Side-chain swaps in a minibinder against the chaperone NapD

The binder covered a broad stretch of the β-sheet of NapD, a chaperone from Gammaproteobacteria. This surface offered aliphatic and aromatic side chains, a largely acidic rim, and an open strand edge leading into an acidic tail. The 87-residue minibinder laid its helices over the sheet and paired two short strands with that edge.

Target sequence: MAQEEVHISSLVVHVKPEYLEEVKAQILEMPNTEIPGESPEGKIIVVLETANQGYVTDTIDKINNLEHVLITFLVYHQIEHFDSQSEDDS

Starting binder sequence: GPAEALEEAEIQAMADRMVKRFLSQVDAKELAAAIKEAERTGKKGVMQPGATGESKKKGTKKERRAAKLAHKEFGIELLKQVDAAMQ

Here is the predicted structure of the unmutated complex.
């Protein structure tokens, strides 16, 4: 049985501050994204989980192509190995 | 409960290690400078200055949840470091 590989990535997304809430909403429409924090100056912290690095890159490109996004930083990329069936055990 | 409090402390410790690892490879001033330049020029870009890691051992549901929460805490702490560097 193949192990489940999960890529957990943290991003800093810098946006035009007056569009902060609009950009947050657009990011949250993307699968497996969360926004634990932001600054009023237009920095948004995005954490995403993906099955592989290609989906990380695709999601980053989608975010960077959003209107009012200026720059996207991949600040931490972690590969973890988890057994999805163990969720019931612990 | 006591188990949740211990887990929260472990998550924070993981996040602190992530911040230390990131800052060992990328200066917060460099990240702040890149943000200021993007603001000044309006040029879109993707920057990958970051840290990488891989766990070789199989984790549990608790460990997967803890890792994701640690990434959230890492991001919040990094934001503070960048804001301080931009002052």
């Amino acid at each position: 049985m193949a192990q489940e590989e999960v890529h957990i990535s943290s991003l800093v997304v810098h946006v035009k501050p007056e569009y902060l809430e609009e950009v947050k909403a657009q990011i949250l429409e993307m699968p497996n994204t969360e926004i634990p924090g932001e600054s009023p100056e237009g920095k948004i912290i995005v954490v995403l989980e993906t099955a592989n690095q290609g989906y990380v890159t695709d999601t980053i490109d989608k975010i960077n192509n959003l209107e009012h996004v200026l720059i996207t930083f991949l600040v931490y990329h972690q590969i973890e190995h988890f057994d999805s069936q163990s969720e019931d055990d612990s | 409960g006591p188990a949740e409090a211990l887990e929260e402390a472990e998550i924070q410790a993981m996040a602190d290690r992530m911040v230390k690892r990131f800052l060992s490879q990328v200066d917060a001033k460099e990240l702040a400078a890149a943000i200021k330049e993007a603001e000044r020029t309006g040029k879109k870009g993707v920057m990958q200055p970051g840290a990488t890691g891989e766990s070789k051992k199989k984790g549990t549901k608790k460990e997967r949840r803890a890792a994701k929460l640690a990434h959230k805490e890492f991001g919040i702490e990094l934001l503070k470091q960048v804001d301080a560097a931009m002052q």

Every structure and binding outcome described here came from computational prediction, and none was measured. Each trial made one swap in the parent, the best design up to that point.

Trial 1. When K72Y was modeled, the stability of the complex was essentially unaffected. In binder helix 3, Lys72 had formed a salt bridge with target Glu34 and lain against target Pro36 and Val47. Tyrosine kept these neighbors and hydrogen-bonded to Glu34 instead, while binder Ile76 lost touch with Pro36. One polar contact may have stood in for the other. The parent was kept.

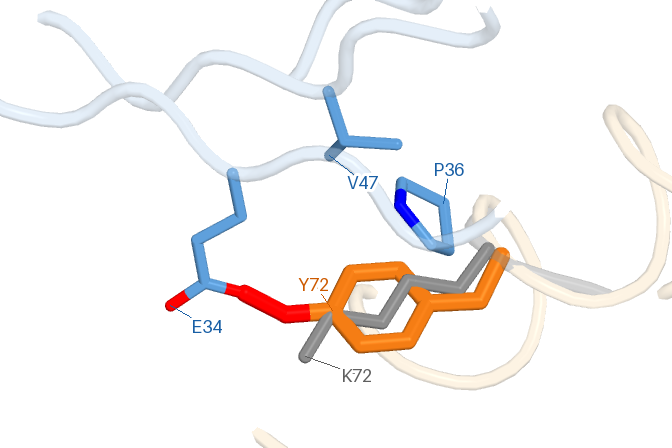
K72Y, with the old side chain in gray, the new one in orange, and target Glu34, Pro36 and Val47 in blue. Throughout, dashed lines are the polar contacts of just the one model drawn; a bond that most other predictions lack is treated as absent in the text.

Trial 2. K61R was expected to leave binding as it was. Lys61, early in binder helix 3, had only grazed Ser86 and Ser90 in the target's tail. Arginine rested more fully on target Ser86 and Glu87, but contact with a probably mobile tail may be worth little. The swap was dropped.

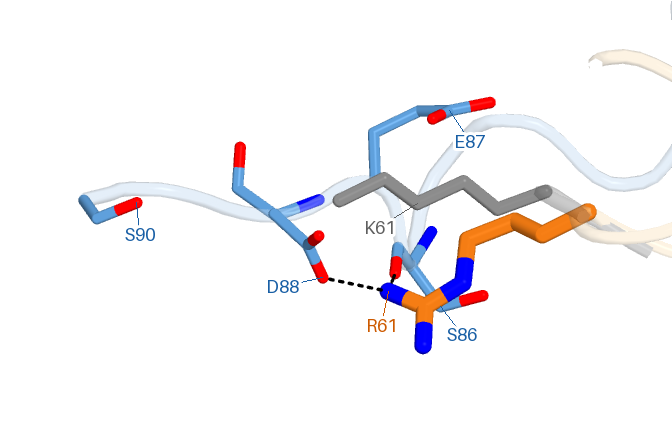
K61R beside target Ser86, Glu87, Asp88 and Ser90.

Trial 3. K61N: no predicted change in binding. The short, neutral asparagine brushed target Ser86, Glu87 and Asp88 about as lightly as lysine had met the tail. A positive charge therefore seemed unnecessary here, and the parent stood.

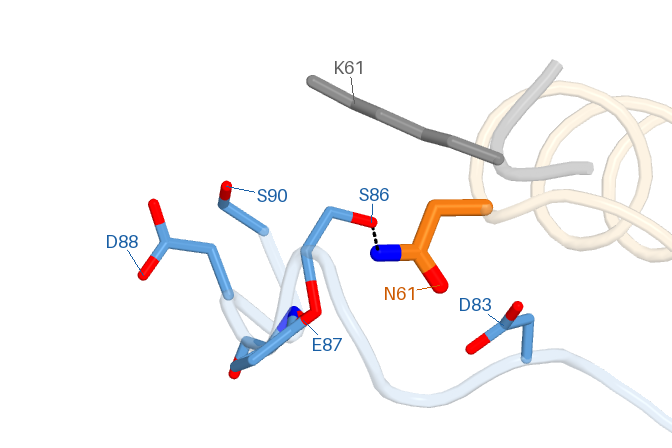
K61N with target Asp83, Ser86, Glu87, Asp88 and Ser90.

Trial 4. In silico, R64K did not appreciably alter affinity for the target. Arg64 in binder helix 3 had made salt bridges to target Glu4 and Glu49 while leaning on target Val6 and Phe82. Lysine preserved all but the Glu4 bridge, which suggested that this pairing was dispensable. Arginine stayed.

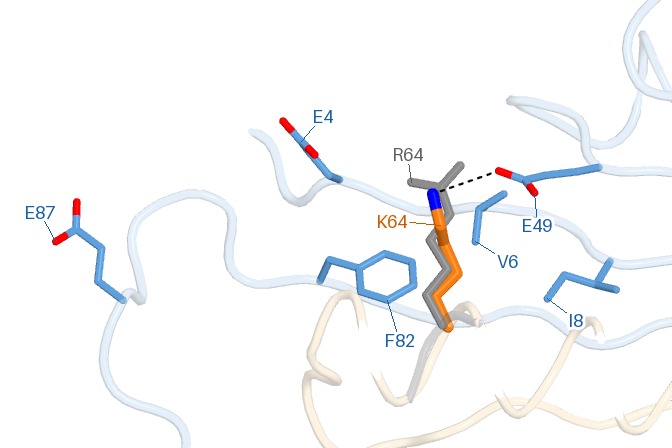
R64K among target Glu4, Val6, Ile8, Glu49, Phe82 and Glu87.

Trial 5. Variant M47F was predicted to be affinity-preserving. Like methionine, phenylalanine in binder strand 1 covered target Ile71 and Phe73 and kept the backbone pairing with target Thr72 and Leu74. A hydrogen bond from the backbone of binder Gly45 to target Asn64 was lost. Either large hydrophobic side chain appeared to serve, and Met47 remained.

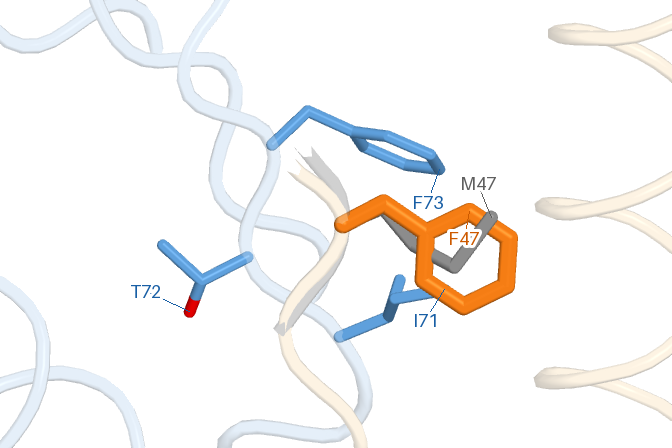
M47F against target Ile71, Thr72 and Phe73.

Trial 6. When K61Q was modeled, the complex was about as stable as before. Where lysine had skimmed the tail, glutamine settled against target Phe82 and Glu87, and binder Gly59 gained a backbone hydrogen bond with target Asp83. As with arginine, closer contact in this region brought no evident benefit, so the swap was set aside.

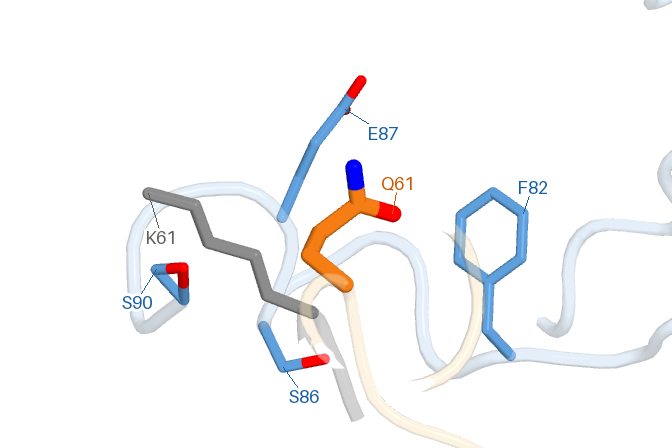
K61Q near target Phe82, Ser86, Glu87 and Ser90.

Trial 7. K56G was expected to leave binding unchanged. Neither lysine nor glycine at this binder loop position held a lasting contact with the target, probably the reason the side chain could be removed without cost. The parent kept Lys56.

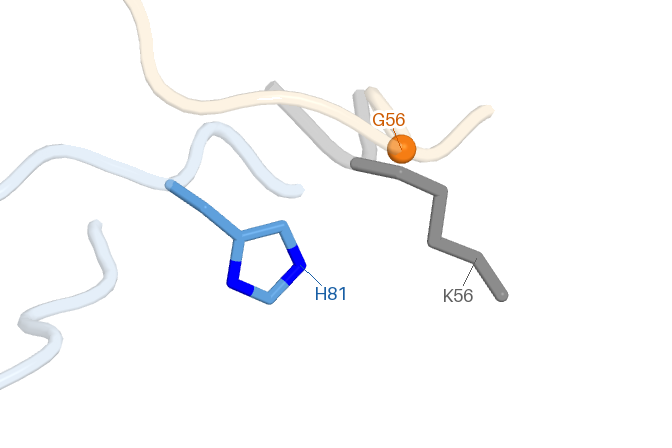
K56G with target His81.

Trial 8. G45T: no change in computed binding. Threonine in binder strand 1 maintained the backbone pairing with target Leu70 and Thr72 but lost the hydrogen bond to target Asn64. Binder Ala34, Ile35 and Pro49 came away from target Phe73, while Ile35 picked up target Ile71. The contacts did not explain why these losses cost so little. Glycine was retained.

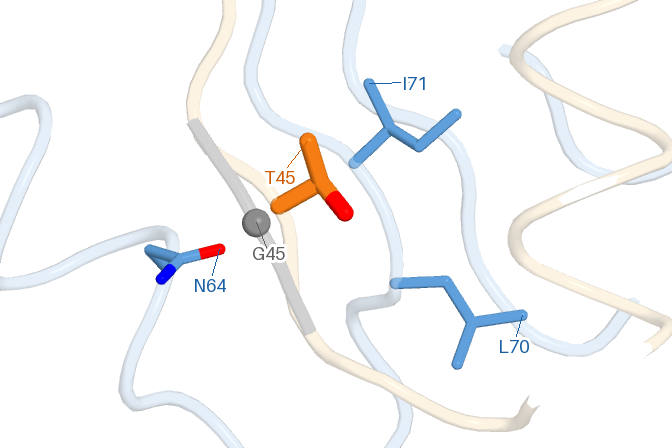
G45T beside target Asn64, Leu70 and Ile71.

Trial 9. In silico, D83T left affinity about level. Asp83 in binder helix 3 had formed a salt bridge with target Lys43 while sitting near the like charge of target Glu41. Threonine made no persistent contact, and binder Met86 came to rest on Lys43. Losing an attraction and a repulsion together may have balanced out. The swap was not kept.

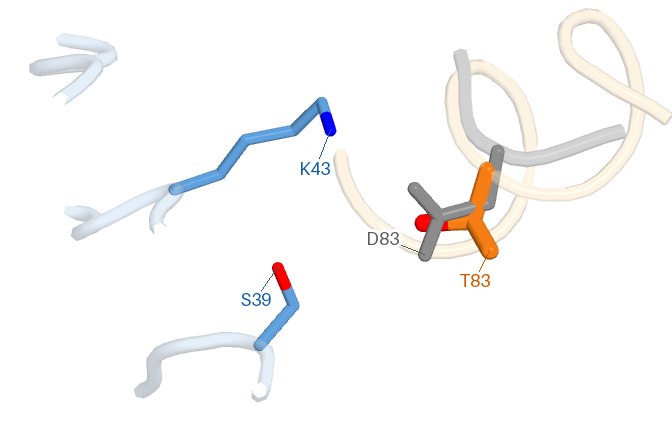
D83T with target Ser39 and Lys43.

Trial 10. Variant E54K was computed to preserve affinity. Glu54 in binder strand 2 had lain on target Ile79 and hydrogen-bonded to target His81. Lysine kept only the Ile79 contact, while binder His71 gained a hydrogen bond to target Gln78. The sign of the charge seemed to matter little, and the starting design remained the parent.

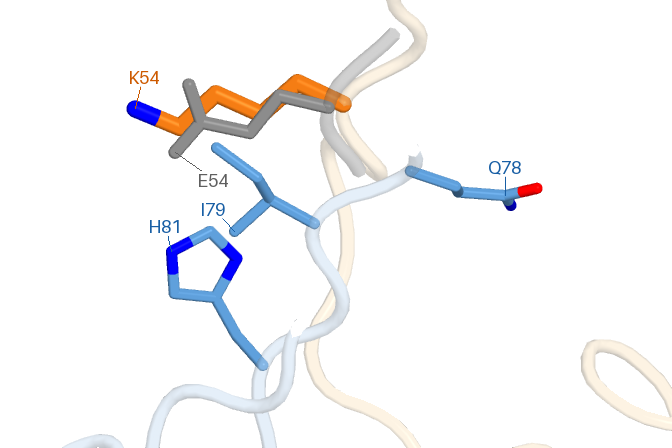
E54K alongside target Gln78, Ile79 and His81.

Trial 11. When P49M was modeled, the complex with the target was stabilized. Pro49, in the loop between the binder's strands, had rested on target Phe73. Methionine did so too and added a backbone hydrogen bond with target Leu74, although binder Gly45 lost its bond to target Asn64. Proline has no amide hydrogen to donate and restricts the backbone, so the gain plausibly came from better pairing with the target's strand edge. Whether methionine itself was needed went untested. P49M was carried forward.

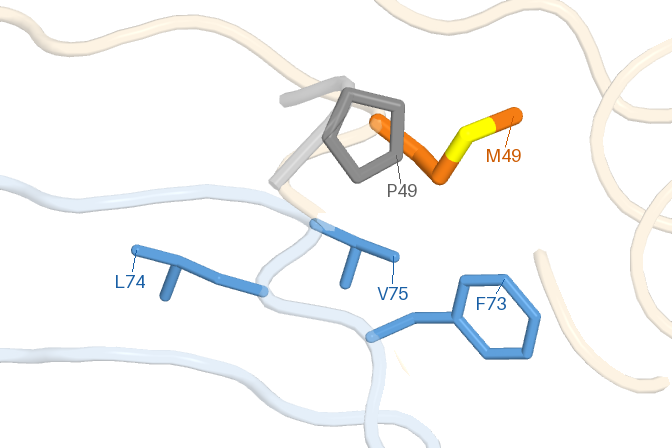
P49M against target Phe73, Leu74 and Val75.

Trial 12. A51L was expected to bind much like its parent. Ala51 in binder strand 2 had touched target Tyr76 and paired with the backbone of target His77. Leucine kept the pairing but lost the ring contact, so its extra bulk apparently found no use. Alanine stayed.

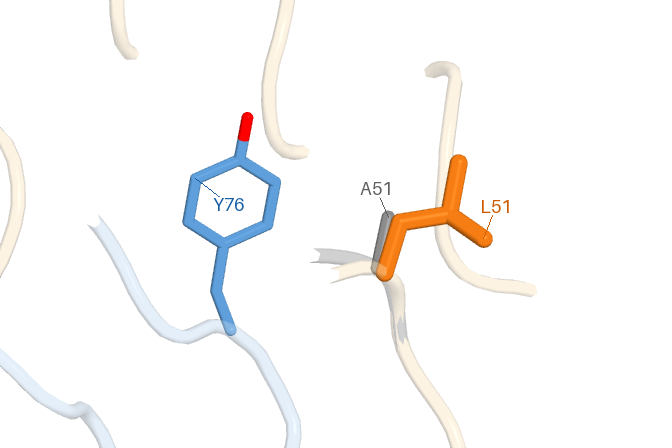
A51L next to target Tyr76.

Trial 13. K58H: predicted binding stayed about the same. Lys58, in the loop after binder strand 2, had lain against target Asp83 in a salt bridge, whereas histidine merely brushed target His81 and Asp88. Exposed salt bridges often contribute little because water competes for both charges, which may have applied here. The swap was dropped.

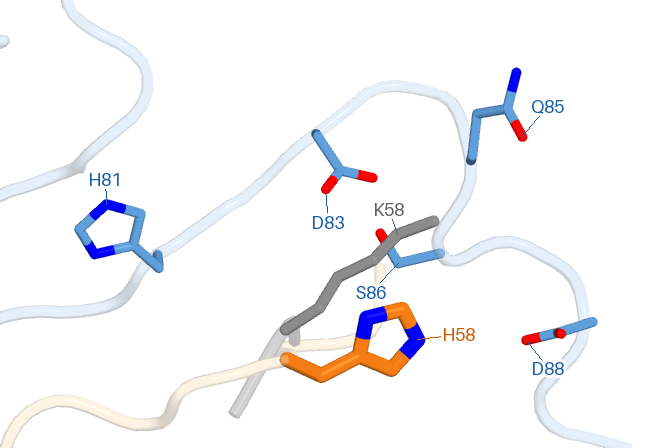
K58H with target His81, Asp83, Gln85, Ser86 and Asp88.

Trial 14. In silico, G53Y raised affinity for the target. Gly53 in binder strand 2 had offered only backbone hydrogen bonds, to target His77 and Ile79. Tyrosine preserved them and set its side chain against target Tyr76. The added aromatic packing probably helped, and tyrosine's greater preference for β-strands may also have steadied the pairing. The parent became P49M/G53Y.

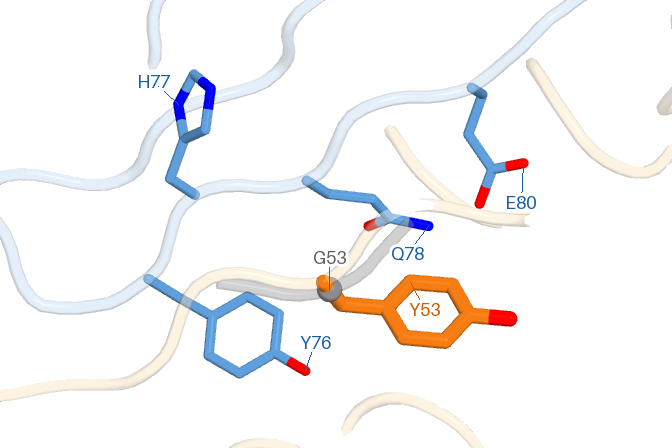
G53Y beside target Tyr76, His77, Gln78 and Glu80.

Trial 15. Variant D83E was modeled as affinity-preserving. The longer binder side chain kept the salt bridge to target Lys43, pressed against that residue and reached target Ser39 with a hydrogen bond. It remained near target Glu41, and that repulsion, along with glutamate's flexibility, may have limited any gain. Aspartate was retained.

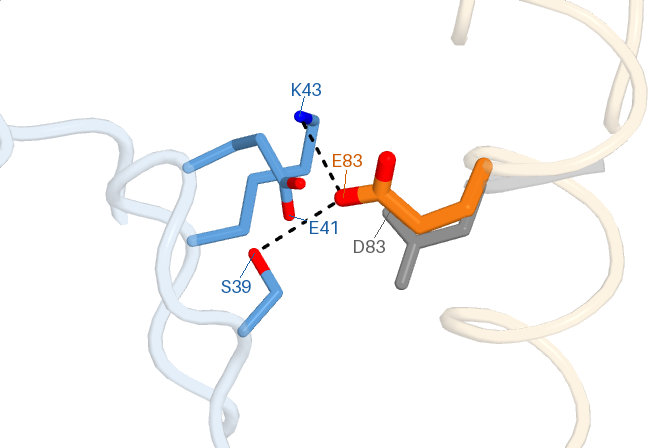
D83E among target Ser39, Glu41 and Lys43.

Trial 16. When F22M was modeled, the complex was neither clearly stabilized nor destabilized. In this parent, Phe22 of binder helix 1 leaned on target Tyr76. Methionine took over that contact, and binder Tyr53 additionally reached target Gln78. A flexible hydrophobic chain seemed as serviceable as a ring, and the parent stood.

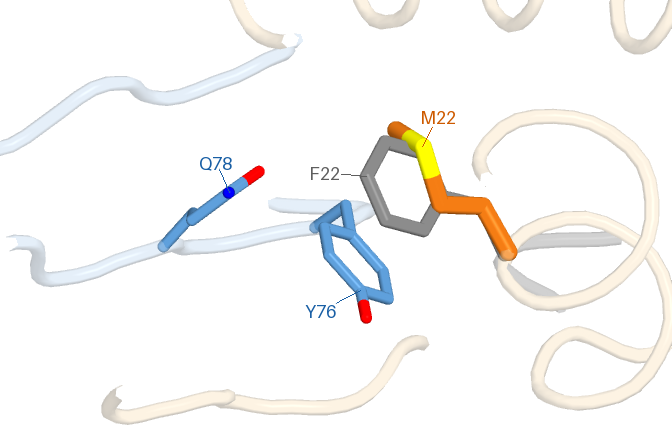
F22M with target Tyr76 and Gln78.

Trial 17. G59S was expected to improve binding. Gly59, in the loop before binder helix 3, had paired with the backbone of target His81. Serine kept that bond, added one from its hydroxyl to the His81 backbone, and nestled against target Glu80. Binder Ser55 also gained contact with Glu80 and a hydrogen bond to the His81 backbone, and binder Tyr53 met target Gln78. A better-anchored loop apparently outweighed the loss of the salt bridge between binder Arg64 and target Glu49. The swap was kept.

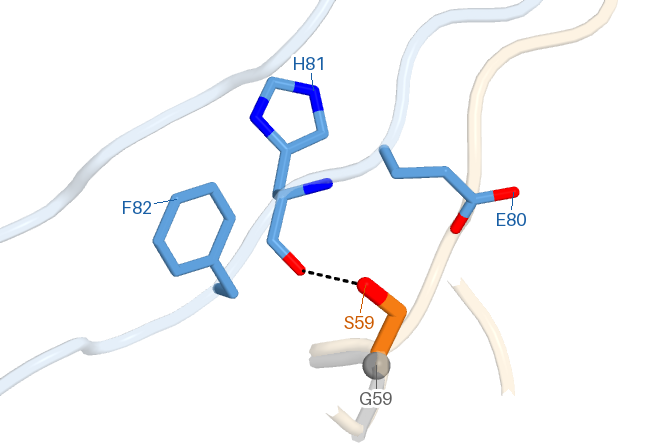
G59S against target Glu80, His81 and Phe82.

The best design overall was P49M/G53Y/G59S. It was predicted to bind far better than the starting design, and its interface was modeled with confidence.

Final binder sequence: GPAEALEEAEIQAMADRMVKRFLSQVDAKELAAAIKEAERTGKKGVMQMGATYESKKKSTKKERRAAKLAHKEFGIELLKQVDAAMQ

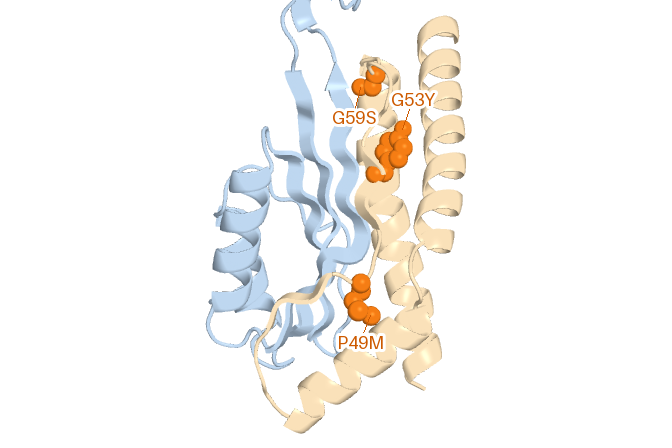
The whole final complex, with the target in pale blue, the binder in pale orange, and the P49M/G53Y/G59S side chains as orange spheres.

Taken together, the predictions favored a binder that paired closely with the target's strand edge from Thr72 to His81, where all the retained swaps lay. Binder position 49 did better with methionine, which could hydrogen-bond through its backbone while covering target Phe73. Position 53 favored an aromatic side chain beside target Tyr76, and position 59 a small hydroxyl side chain able to reach the backbone of target His81.

Hydrophobic binder residues carried much of the remaining modeled interface: Leu31, Ile35 and Met47 around target Phe73, and Phe22, Phe74 and Leu78 over target Val75 and Tyr76. Of these, only positions 22 and 47 were varied, and each accepted methionine or phenylalanine. Binder Lys68 and Lys72 complemented the acidic rim, though tyrosine also served at 72.

The predictions argued against proline at binder position 49 and glycine at 53 or 59, although glycine did as well as threonine at 45. They gave no reward for extra bulk at 51, for reaching toward the target's tail from 61, or for adjusting charges at 54, 58 and 83. What they favored was backbone pairing along the strand edge, supported by side chains that fitted against it.